The binder covered a largely acidic surface of a response regulator of citrate/malate metabolism from Haloferacaceae. The surface took in two helical stretches, neighbouring loops and strand residues near the N-terminus, with small nonpolar side chains lying among the aspartates.

Target sequence: MERERDKHGQYSSQITLEDVLDVLSSADTPVLTAKHVADALDCSSESARQKLHQLHEEGRVGKMDVGARAVVWWPAE

Starting binder, a 115-residue nanobody (VHH): QLQLVESGGGLVQAGGSMRLSCAASRNLRNYRVGWHRQAPGKQRELVAKIIARRTNYADSVKGRFTISRDNTKNTVYLQMNSLKVEDTAVYYCAAENYLTDDSYWGQGTQVTVSS

A model of the two together, with the target as the first chain:
Amino acid sequence: MERERDKHGQYSSQITLEDVLDVLSSADTPVLTAKHVADALDCSSESARQKLHQLHEEGRVGKMDVGARAVVWWPAE
Amino acid sequence: QLQLVESGGGLVQAGGSMRLSCAASRNLRNYRVGWHRQAPGKQRELVAKIIARRTNYADSVKGRFTISRDNTKNTVYLQMNSLKVEDTAVYYCAAENYLTDDSYWGQGTQVTVSS
């Protein structure tokens, strides 16, 4: 299957867990939403959420509900 | 407001090398940064982009161009090797804040590859 097409029409490889951790760790803010991660990596929100949830199951990121509908994420440690 | 200034363009012989720099007025932590180019009569195209340690390249430049960043200087580079006449274009640095979706562009630097 073809990888996701970015907003410039170029194909890119599927994002990795390390890509997501890198975005969280390099951000100038302490937390990010899944949409922020997806926008940073130019990928779908579904792909970003899948990786974030996997990282959370592995204990590598923290997760917190904020209000009724927002979730924020940060790198563990 | 983010300002971007490209430098390093000029005239170079085919087969040669050139390095472009994109100096930012502030840190680029919350930004995707890319180099685009526009040849006369053609649409602007993305050449390379970088976010954190992830890089992507247009097929036409893979293996010849390398995007990199120096966080201590708020600068992103494009190393261009094995240049071809087809690489002749105005090269633009662009940064997009992934928190706000705001985009910023430099004024461009001309690269001319002579045969």
């Amino acid at each position: 299957m073809e990888r996701e097409r970015d907003k410039h029409g170029q194909y890119s490889s599927q994002i990795t867990l390390e890509d997501v951790l890198d975005v969280l760790s390099s951000a100038d803010t302490p937390v990010l939403t899944a949409k922020h991660v997806a926008d940073a990596l130019d990928c779908s929100s579904e792909s970003a959420r899948q990786k974030l949830h996997q990282l959370h199951e592995e204990g590598r990121v923290g997760k917190m509900d904020v209000g009724a509908r927002a979730v924020v994420w940060w790198p563990a440690e | 407001q983010l300002q971007l200034v490209e430098s390093g363009g000029g005239l170079v012989q085919a087969g040669g090398s050139m390095r472009l720099s994109c100096a930012a007025s502030r840190n680029l932590r919350n930004y995707r940064v890319g180099w685009h180019r526009q040849a006369p009569g053609k649409q602007r195209e993305l050449v390379a982009k970088i976010i954190a340690r992830r890089t992507n390249y247009a097929d036409s430049v893979k293996g010849r161009f390398t995007i990199s960043r120096d966080n201590t200087k708020n600068t992103v580079y494009l190393q261009m090797n094995s240049l071809k006449v087809e690489d002749t274009a105005v090269y633009y640095c662009a940064a997009e804040n992934y928190l706000t979706d705001d985009s910023y562009w430099g004024q461009g630097t001309q690269v001319t590859v002579s045969s």

All structures and effects on binding were computed from a model's assessment of the interface, and none was measured. Numbering runs sequentially along each chain, without an antibody scheme. In each round, a script made substitutions in the baseline, the best binder up to that point.

## Round 1: Arg32Glu + Leu99Phe

In CDR1, Arg32 formed a salt bridge with target Asp42, hydrogen-bonded to the Asp39 backbone and lay against Ala40, near Lys7. In CDR3, Leu99 rested on target His36. The bottom line was far poorer predicted binding, and the baseline stayed. The variant could not be placed reliably. A glutamate beside two aspartates was plausibly repelled, but the two substitutions' effects could not be separated.

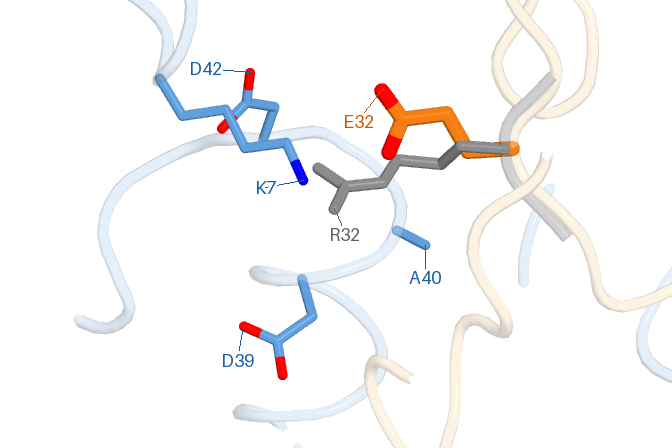
Arg32Glu laid onto the earlier pose, with the old side chain gray, the new one orange, and target Lys7, Asp39, Ala40 and Asp42 blue. The close-ups each come from a single predicted structure, whose polar contacts are dashed; the text goes by what most predictions agree on, which may be fewer bonds.

## Round 2: Arg53Phe

Arg53, in CDR2, made a salt bridge with Asp22 on a target helix. Applied to the baseline, Arg53Phe was predicted to disfavor binding strongly, and it was dropped. No dependable binding geometry emerged. Phenylalanine cannot pair with a carboxylate, so the lost bridge had probably helped anchor the loop.

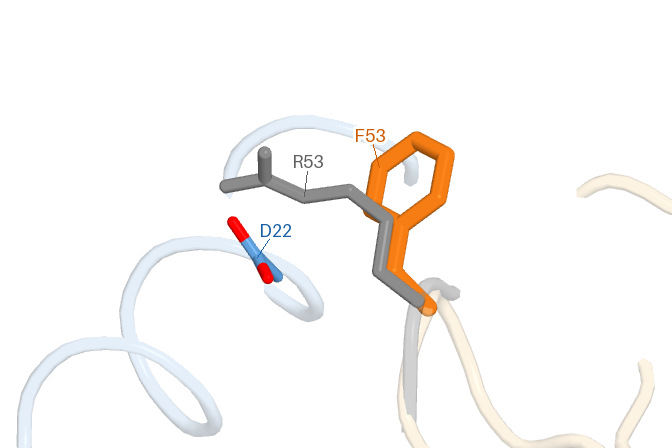
Arg53Phe laid onto the earlier pose, beside target Asp22.

## Round 3: Arg54Tyr

Arg54, also in CDR2, hydrogen-bonded to the backbone of target Ser13, lay along Ile15 and formed a salt bridge with Asp19. The variant's predicted affinity sank far below the baseline's, and its position on the target was uncertain. Tyrosine offers bulk and a hydroxyl, but apparently could not replace arginine's combination of reach, charge and hydrogen bonding.

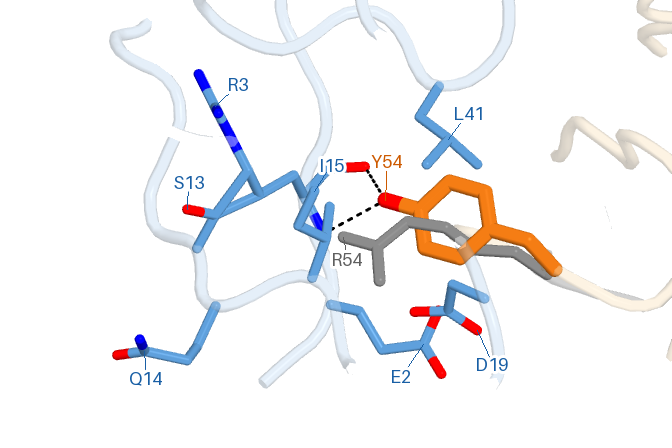
Arg54Tyr with target residues including Ser13, Ile15 and Asp19.

## Round 4: Leu99Phe + Asp101Leu

In CDR3, Leu99 contacted target His36, while Asp101 sat near the like charge of target Asp39. The modelled complex bound far less tightly than the baseline, and the pair was discarded. There was no trustworthy structure to inspect. Any relief of charge repulsion seems to have been outweighed, though either substitution could have been responsible.

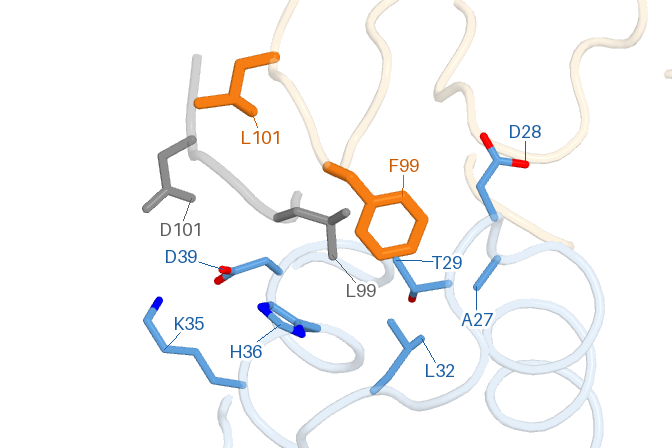
Leu99Phe + Asp101Leu with target residues including Leu32, His36 and Asp39.

## Round 5: Asn27Tyr

Asn27, in CDR1, only grazed target Asp28. With tyrosine introduced, binding was predicted to weaken, so asparagine stayed. Tyr27 found no lasting partner, although binder Asn30 gained a hydrogen bond to target Asp28 and binder Tyr98 reached target Val23. These contacts did not explain the decline.

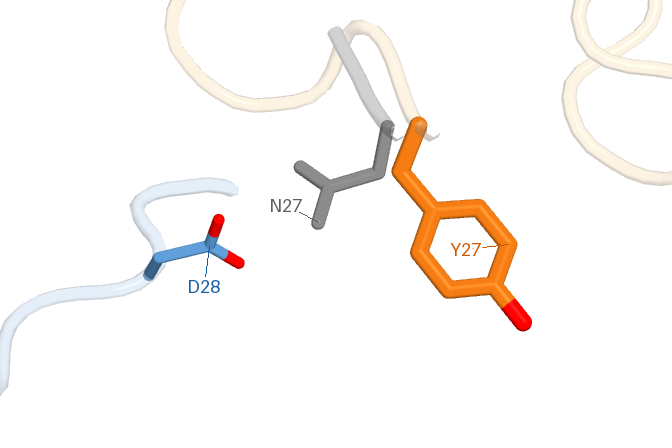
Asn27Tyr beside target Asp28.

## Round 6: Ala52Asn + Ala58Leu

In CDR2, Ala52 sat against target Asp22 and Ala58 brushed target Gln10. On balance, predicted binding was unaffected, and neither substitution was kept. Asn52 hydrogen-bonded to target Ser26 and the Asp22 backbone, while Leu58 stayed peripheral. Other contacts came and went, with the bridge from binder Arg32 to target Asp42 among the losses, so the changes may have cancelled out.

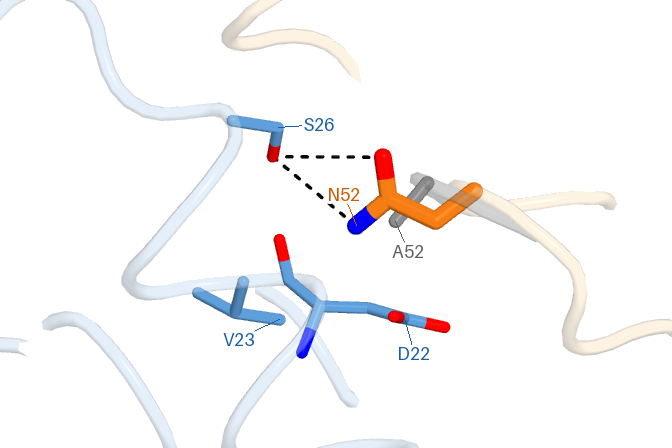
Ala52Asn with target Asp22, Val23 and Ser26.

## Round 7: Glu96Lys + Tyr98Arg

In CDR3, Glu96 paired with target Lys7, and Tyr98 lay across target Leu32, His36, Asp39 and Ala40. Together the substitutions heavily disfavored computed binding and were rejected. The complex could not be modelled with confidence. Facing lysine with lysine or removing a well-packed ring could each have done harm.

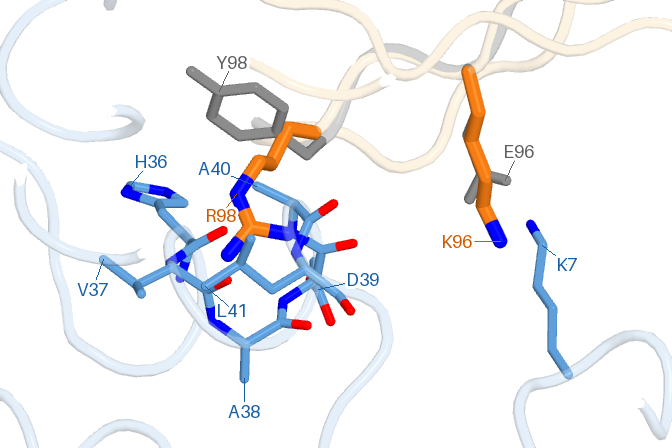
Glu96Lys + Tyr98Arg laid onto the earlier pose, near target Lys7, His36, Asp39 and Ala40.

## Round 8: Tyr98Phe

This substitution removed only the hydroxyl from the CDR3 ring that touched target Leu32, His36, Asp39 and Ala40. Predicted affinity rose, and the variant became the baseline. Phe98 exchanged the contact with target His36 for one with Ala27 and kept the rest. The largely nonpolar patch probably suited a ring with no polar group to bury.

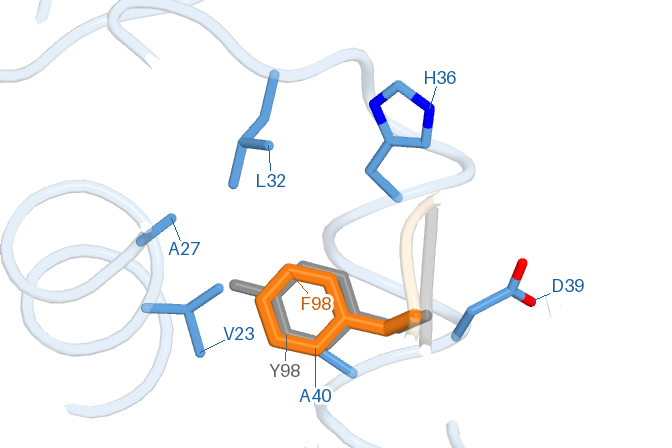
Tyr98Phe among target Val23, Ala27, Leu32, His36, Asp39 and Ala40.

## Round 9: Arg32Lys

In the new baseline, Arg32 of CDR1 hydrogen-bonded to the backbone of target Asp39 and touched Asp42 without a salt bridge. The lysine variant was modelled as binding more tightly and was carried forward. Lys32 kept those contacts, still near target Lys7, and added packing against Ala40 and a bridge to Asp42. Its compact charged tip may have fitted the site more easily.

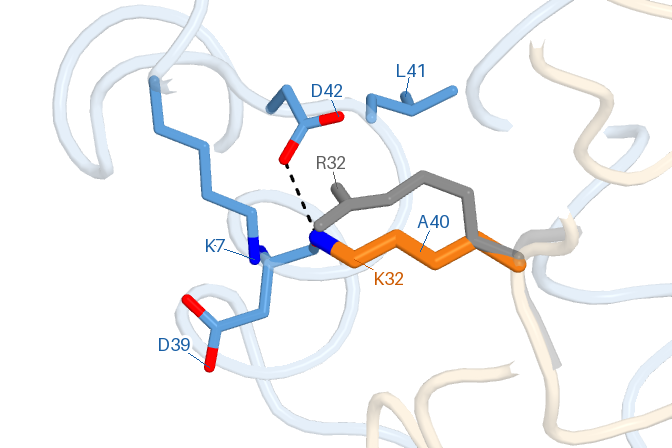
Arg32Lys with target Lys7, Asp39, Ala40, Leu41 and Asp42.

## Round 10: Arg29Ile

Arg29, in CDR1, lay against Asp28 in a target loop and formed a salt bridge with it. Introducing isoleucine weakened predicted binding, so arginine remained. Ile29 touched target Ala27 and Asp28 without the charge pair, and binder Phe98 lost contact with target Leu32. The short, branched side chain may have disturbed nearby packing, so lost charge need not have been the cause.

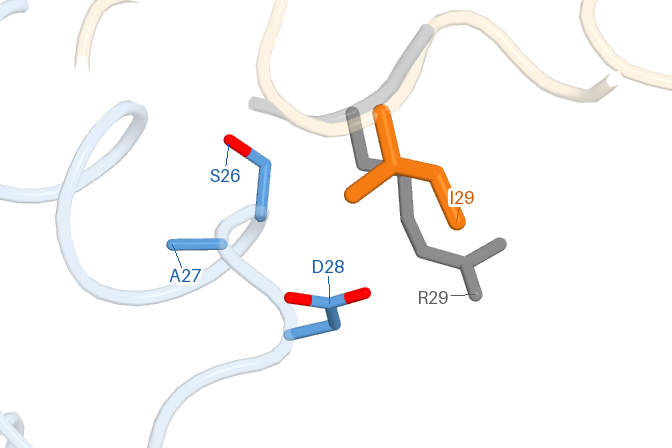
Arg29Ile beside target Ser26, Ala27 and Asp28.

## Round 11: Glu96Asp

This substitution shortened the CDR3 acid that paired with target Lys7. The net result was no change in predicted binding, and the baseline stood. Asp96 preserved the salt bridge, and binder Arg29 picked up a contact with target Ala27. The flexible target lysine could presumably reach either acid.

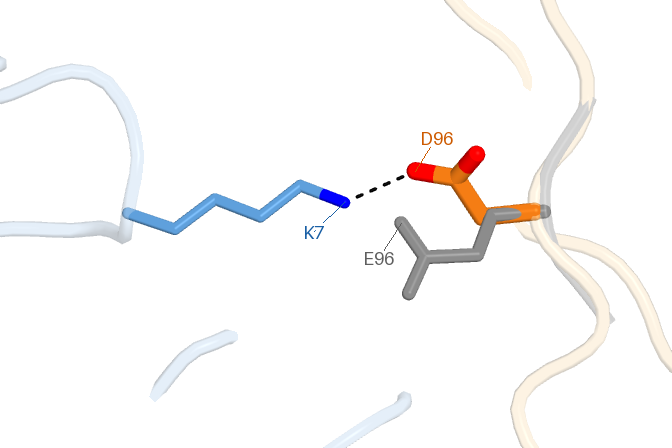
Glu96Asp beside target Lys7.

## Round 12: Ile51Val + Glu96Asp

Ile51, in CDR2, rested on target Ala40, and Glu96 bridged to target Lys7. Applied to the baseline, the pair favored computed binding, and both were adopted. Each new residue kept its predecessor's contact, while binder Ala52 gained one with target Val23. Since Glu96Asp alone had been neutral, valine probably made the difference, by itself or with Asp96, perhaps by letting CDR2 settle closer to the helix.

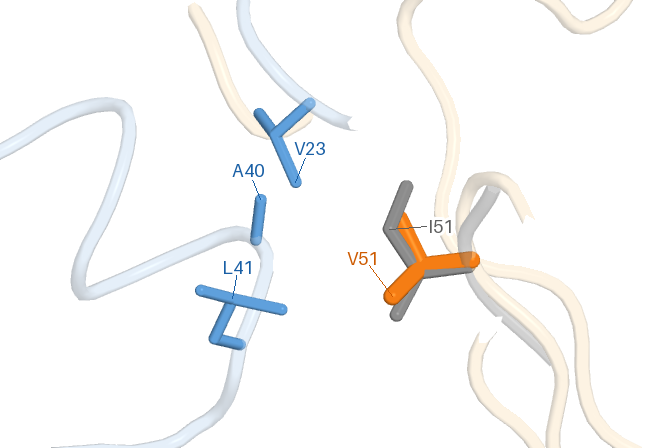
Ile51Val with target Val23, Ala40 and Leu41.

## Round 13: Asp96Tyr

Asp96 now supplied the CDR3 salt bridge to target Lys7. The tyrosine variant's expected affinity stayed about level with the baseline, which was retained. Tyr96 only skimmed target Asp39, and binder Lys32 lost its contact with target Ala40. The bridge to Lys7 therefore seemed to contribute little, as is common for charge pairs exposed to water.

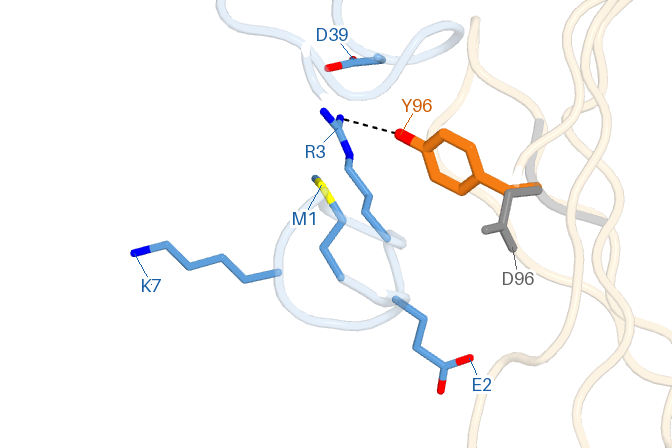
Asp96Tyr with target residues including Lys7 and Asp39.

## Round 14: Arg29Phe + Asn56Thr

Arg29 of CDR1 packed and paired with target Asp28, while Asn56 of CDR2 scarcely reached target Ser12 and Ser13. The modelled complex bound about as tightly as the baseline, and the pair was not kept. Phe29 still lay against target Asp28, Thr56 had no stable contact, and binder Asn27 lost its hydrogen bond to Asp28. Unless threonine compensated, the salt bridge at position 29 was dispensable.

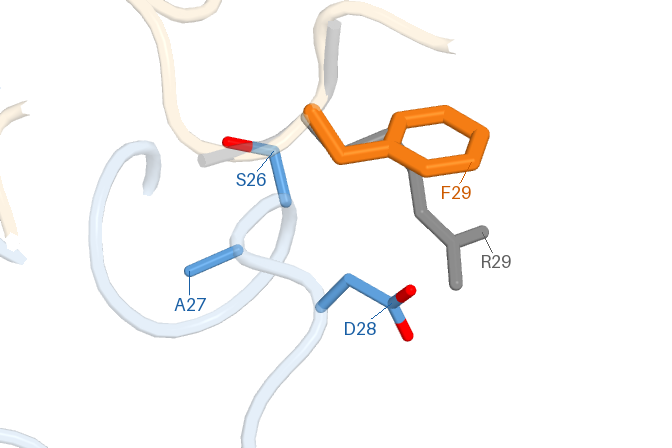
Arg29Phe beside target Ser26, Ala27 and Asp28.

## Round 15: Asn30Arg + Ala52Val

Asn30, in CDR1, hydrogen-bonded to the backbone of target Asp28, and Ala52, in CDR2, fitted against target Asp22 and Val23. The upshot was poorer predicted binding, leaving the baseline unchanged. Arg30 traded the backbone bond for a salt bridge to target Asp28, and Val52 extended to target Ser26. Binder Asn27, Lys32 and Phe98 each lost a contact, suggesting that extra bulk at one or both sites unsettled the fit.

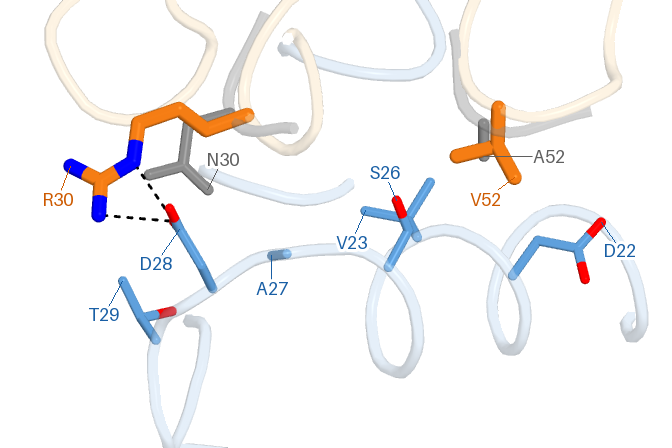
Asn30Arg + Ala52Val with target residues including Asp22, Val23, Ser26 and Asp28.

## Round 16: Leu99Ser

Leu99, in CDR3, leaned on the ring of target His36. With serine in its place, binding was predicted to weaken sharply, and leucine stayed. Ser99 made a backbone hydrogen bond to target His36 but no longer packed against it, and binder Phe98 lost target Leu32. That bond and two new CDR1 contacts apparently could not replace leucine's nonpolar surface.

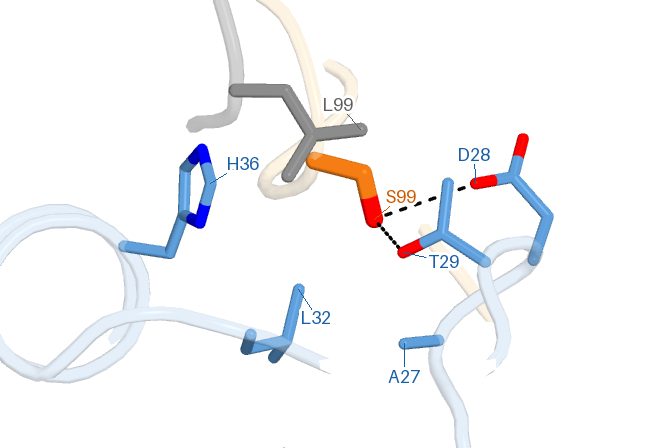
Leu99Ser with target residues including Thr29, Leu32 and His36.

## Round 17: Phe98Arg

Phe98, in CDR3, covered target Val23, Ala27, Leu32, Asp39 and Ala40. Arginine strongly disfavored modelled binding and was rejected. Arg98 formed a salt bridge with target Asp22 and a hydrogen bond with Ser26, while the binder shifted and CDR1 lost contacts with target Asp28. Satisfying the new charge probably came at the expense of the ring's packing and the original orientation.

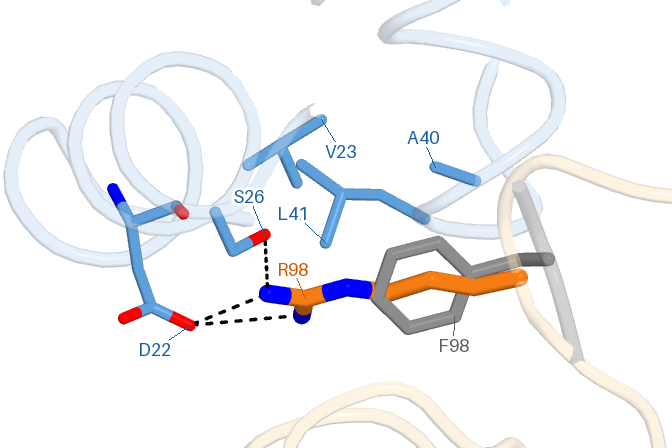
Phe98Arg, with the old binder laid onto the new pose, near target Asp22, Val23, Ser26 and Ala40.

## Round 18: Leu99Gln

Glutamine replaced the CDR3 leucine that lay against target His36. Predicted affinity fell below the baseline's, though less steeply than with serine, and leucine again stayed. Gln99 touched target Leu32 and His36 and hydrogen-bonded to Thr29, while binder Lys32 lost packing against target Asp42. Glutamine's length probably preserved some packing, but its polar amide seemed less suitable here.

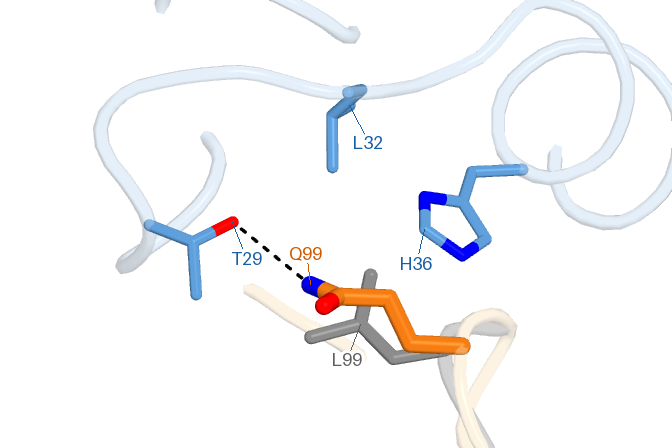
Leu99Gln with target Thr29, Leu32 and His36.

## Round 19: Arg29Lys

This substitution kept the positive charge of the CDR1 residue that packed and paired with target Asp28. The complex was computed to bind about as tightly as the baseline, so arginine was retained. Lys29 touched target Asp28 without a salt bridge, supporting the inference that shape mattered more than charge pairing at this position.

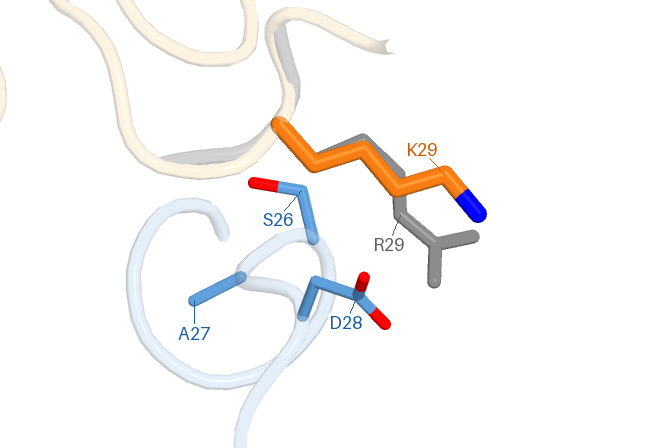
Arg29Lys beside target Ser26, Ala27 and Asp28.

## The final design and what the predictions favored

The best design came from round 12 and carried Arg32Lys + Ile51Val + Glu96Asp + Tyr98Phe. Its predicted binding was far better than the starting binder's, and its interface was modelled with confidence.

Final sequence: QLQLVESGGGLVQAGGSMRLSCAASRNLRNYKVGWHRQAPGKQRELVAKIVARRTNYADSVKGRFTISRDNTKNTVYLQMNSLKVEDTAVYYCAADNFLTDDSYWGQGTQVTVSS

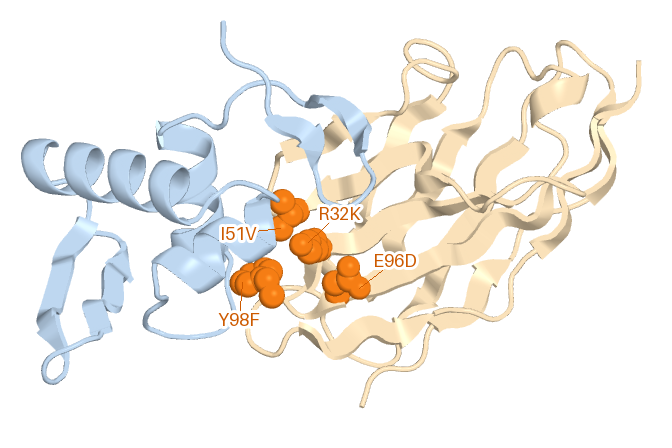
The final complex, with the target pale blue, the binder pale orange and side chains that differ from the start as orange spheres.

The predictions favored a binder that met the target's aspartates with well-placed positive charges: Arg53 at target Asp22, Arg54 at target Asp19, and lysine in preference to arginine at position 32, by target Asp42. Binder Lys49 also bridged target Asp6 and Asp42, and framework Leu46 contacted target His8 and Gln10, but neither was varied.

Between those charges, the predictions favored closely fitted nonpolar side chains: Phe98 on the patch around target Val23, Leu32 and Ala40, Leu99 against target His36, and probably the smaller Val51 against target Ala40. Asparagine was preferred to tyrosine at binder position 27. Binder positions 29 and 96 were more tolerant and their salt bridges appeared optional, although isoleucine at 29 was unfavorable.

The substitutions to avoid, by these predictions, were aromatic replacements for Arg53 or Arg54, arginine at 98 and polar residues at 99. Glutamate at 32 and phenylalanine at 99 were also suspect, but appeared only in paired substitutions. Even on this acidic surface, a new salt bridge or hydrogen bond brought no predicted gain when existing packing was lost along with it.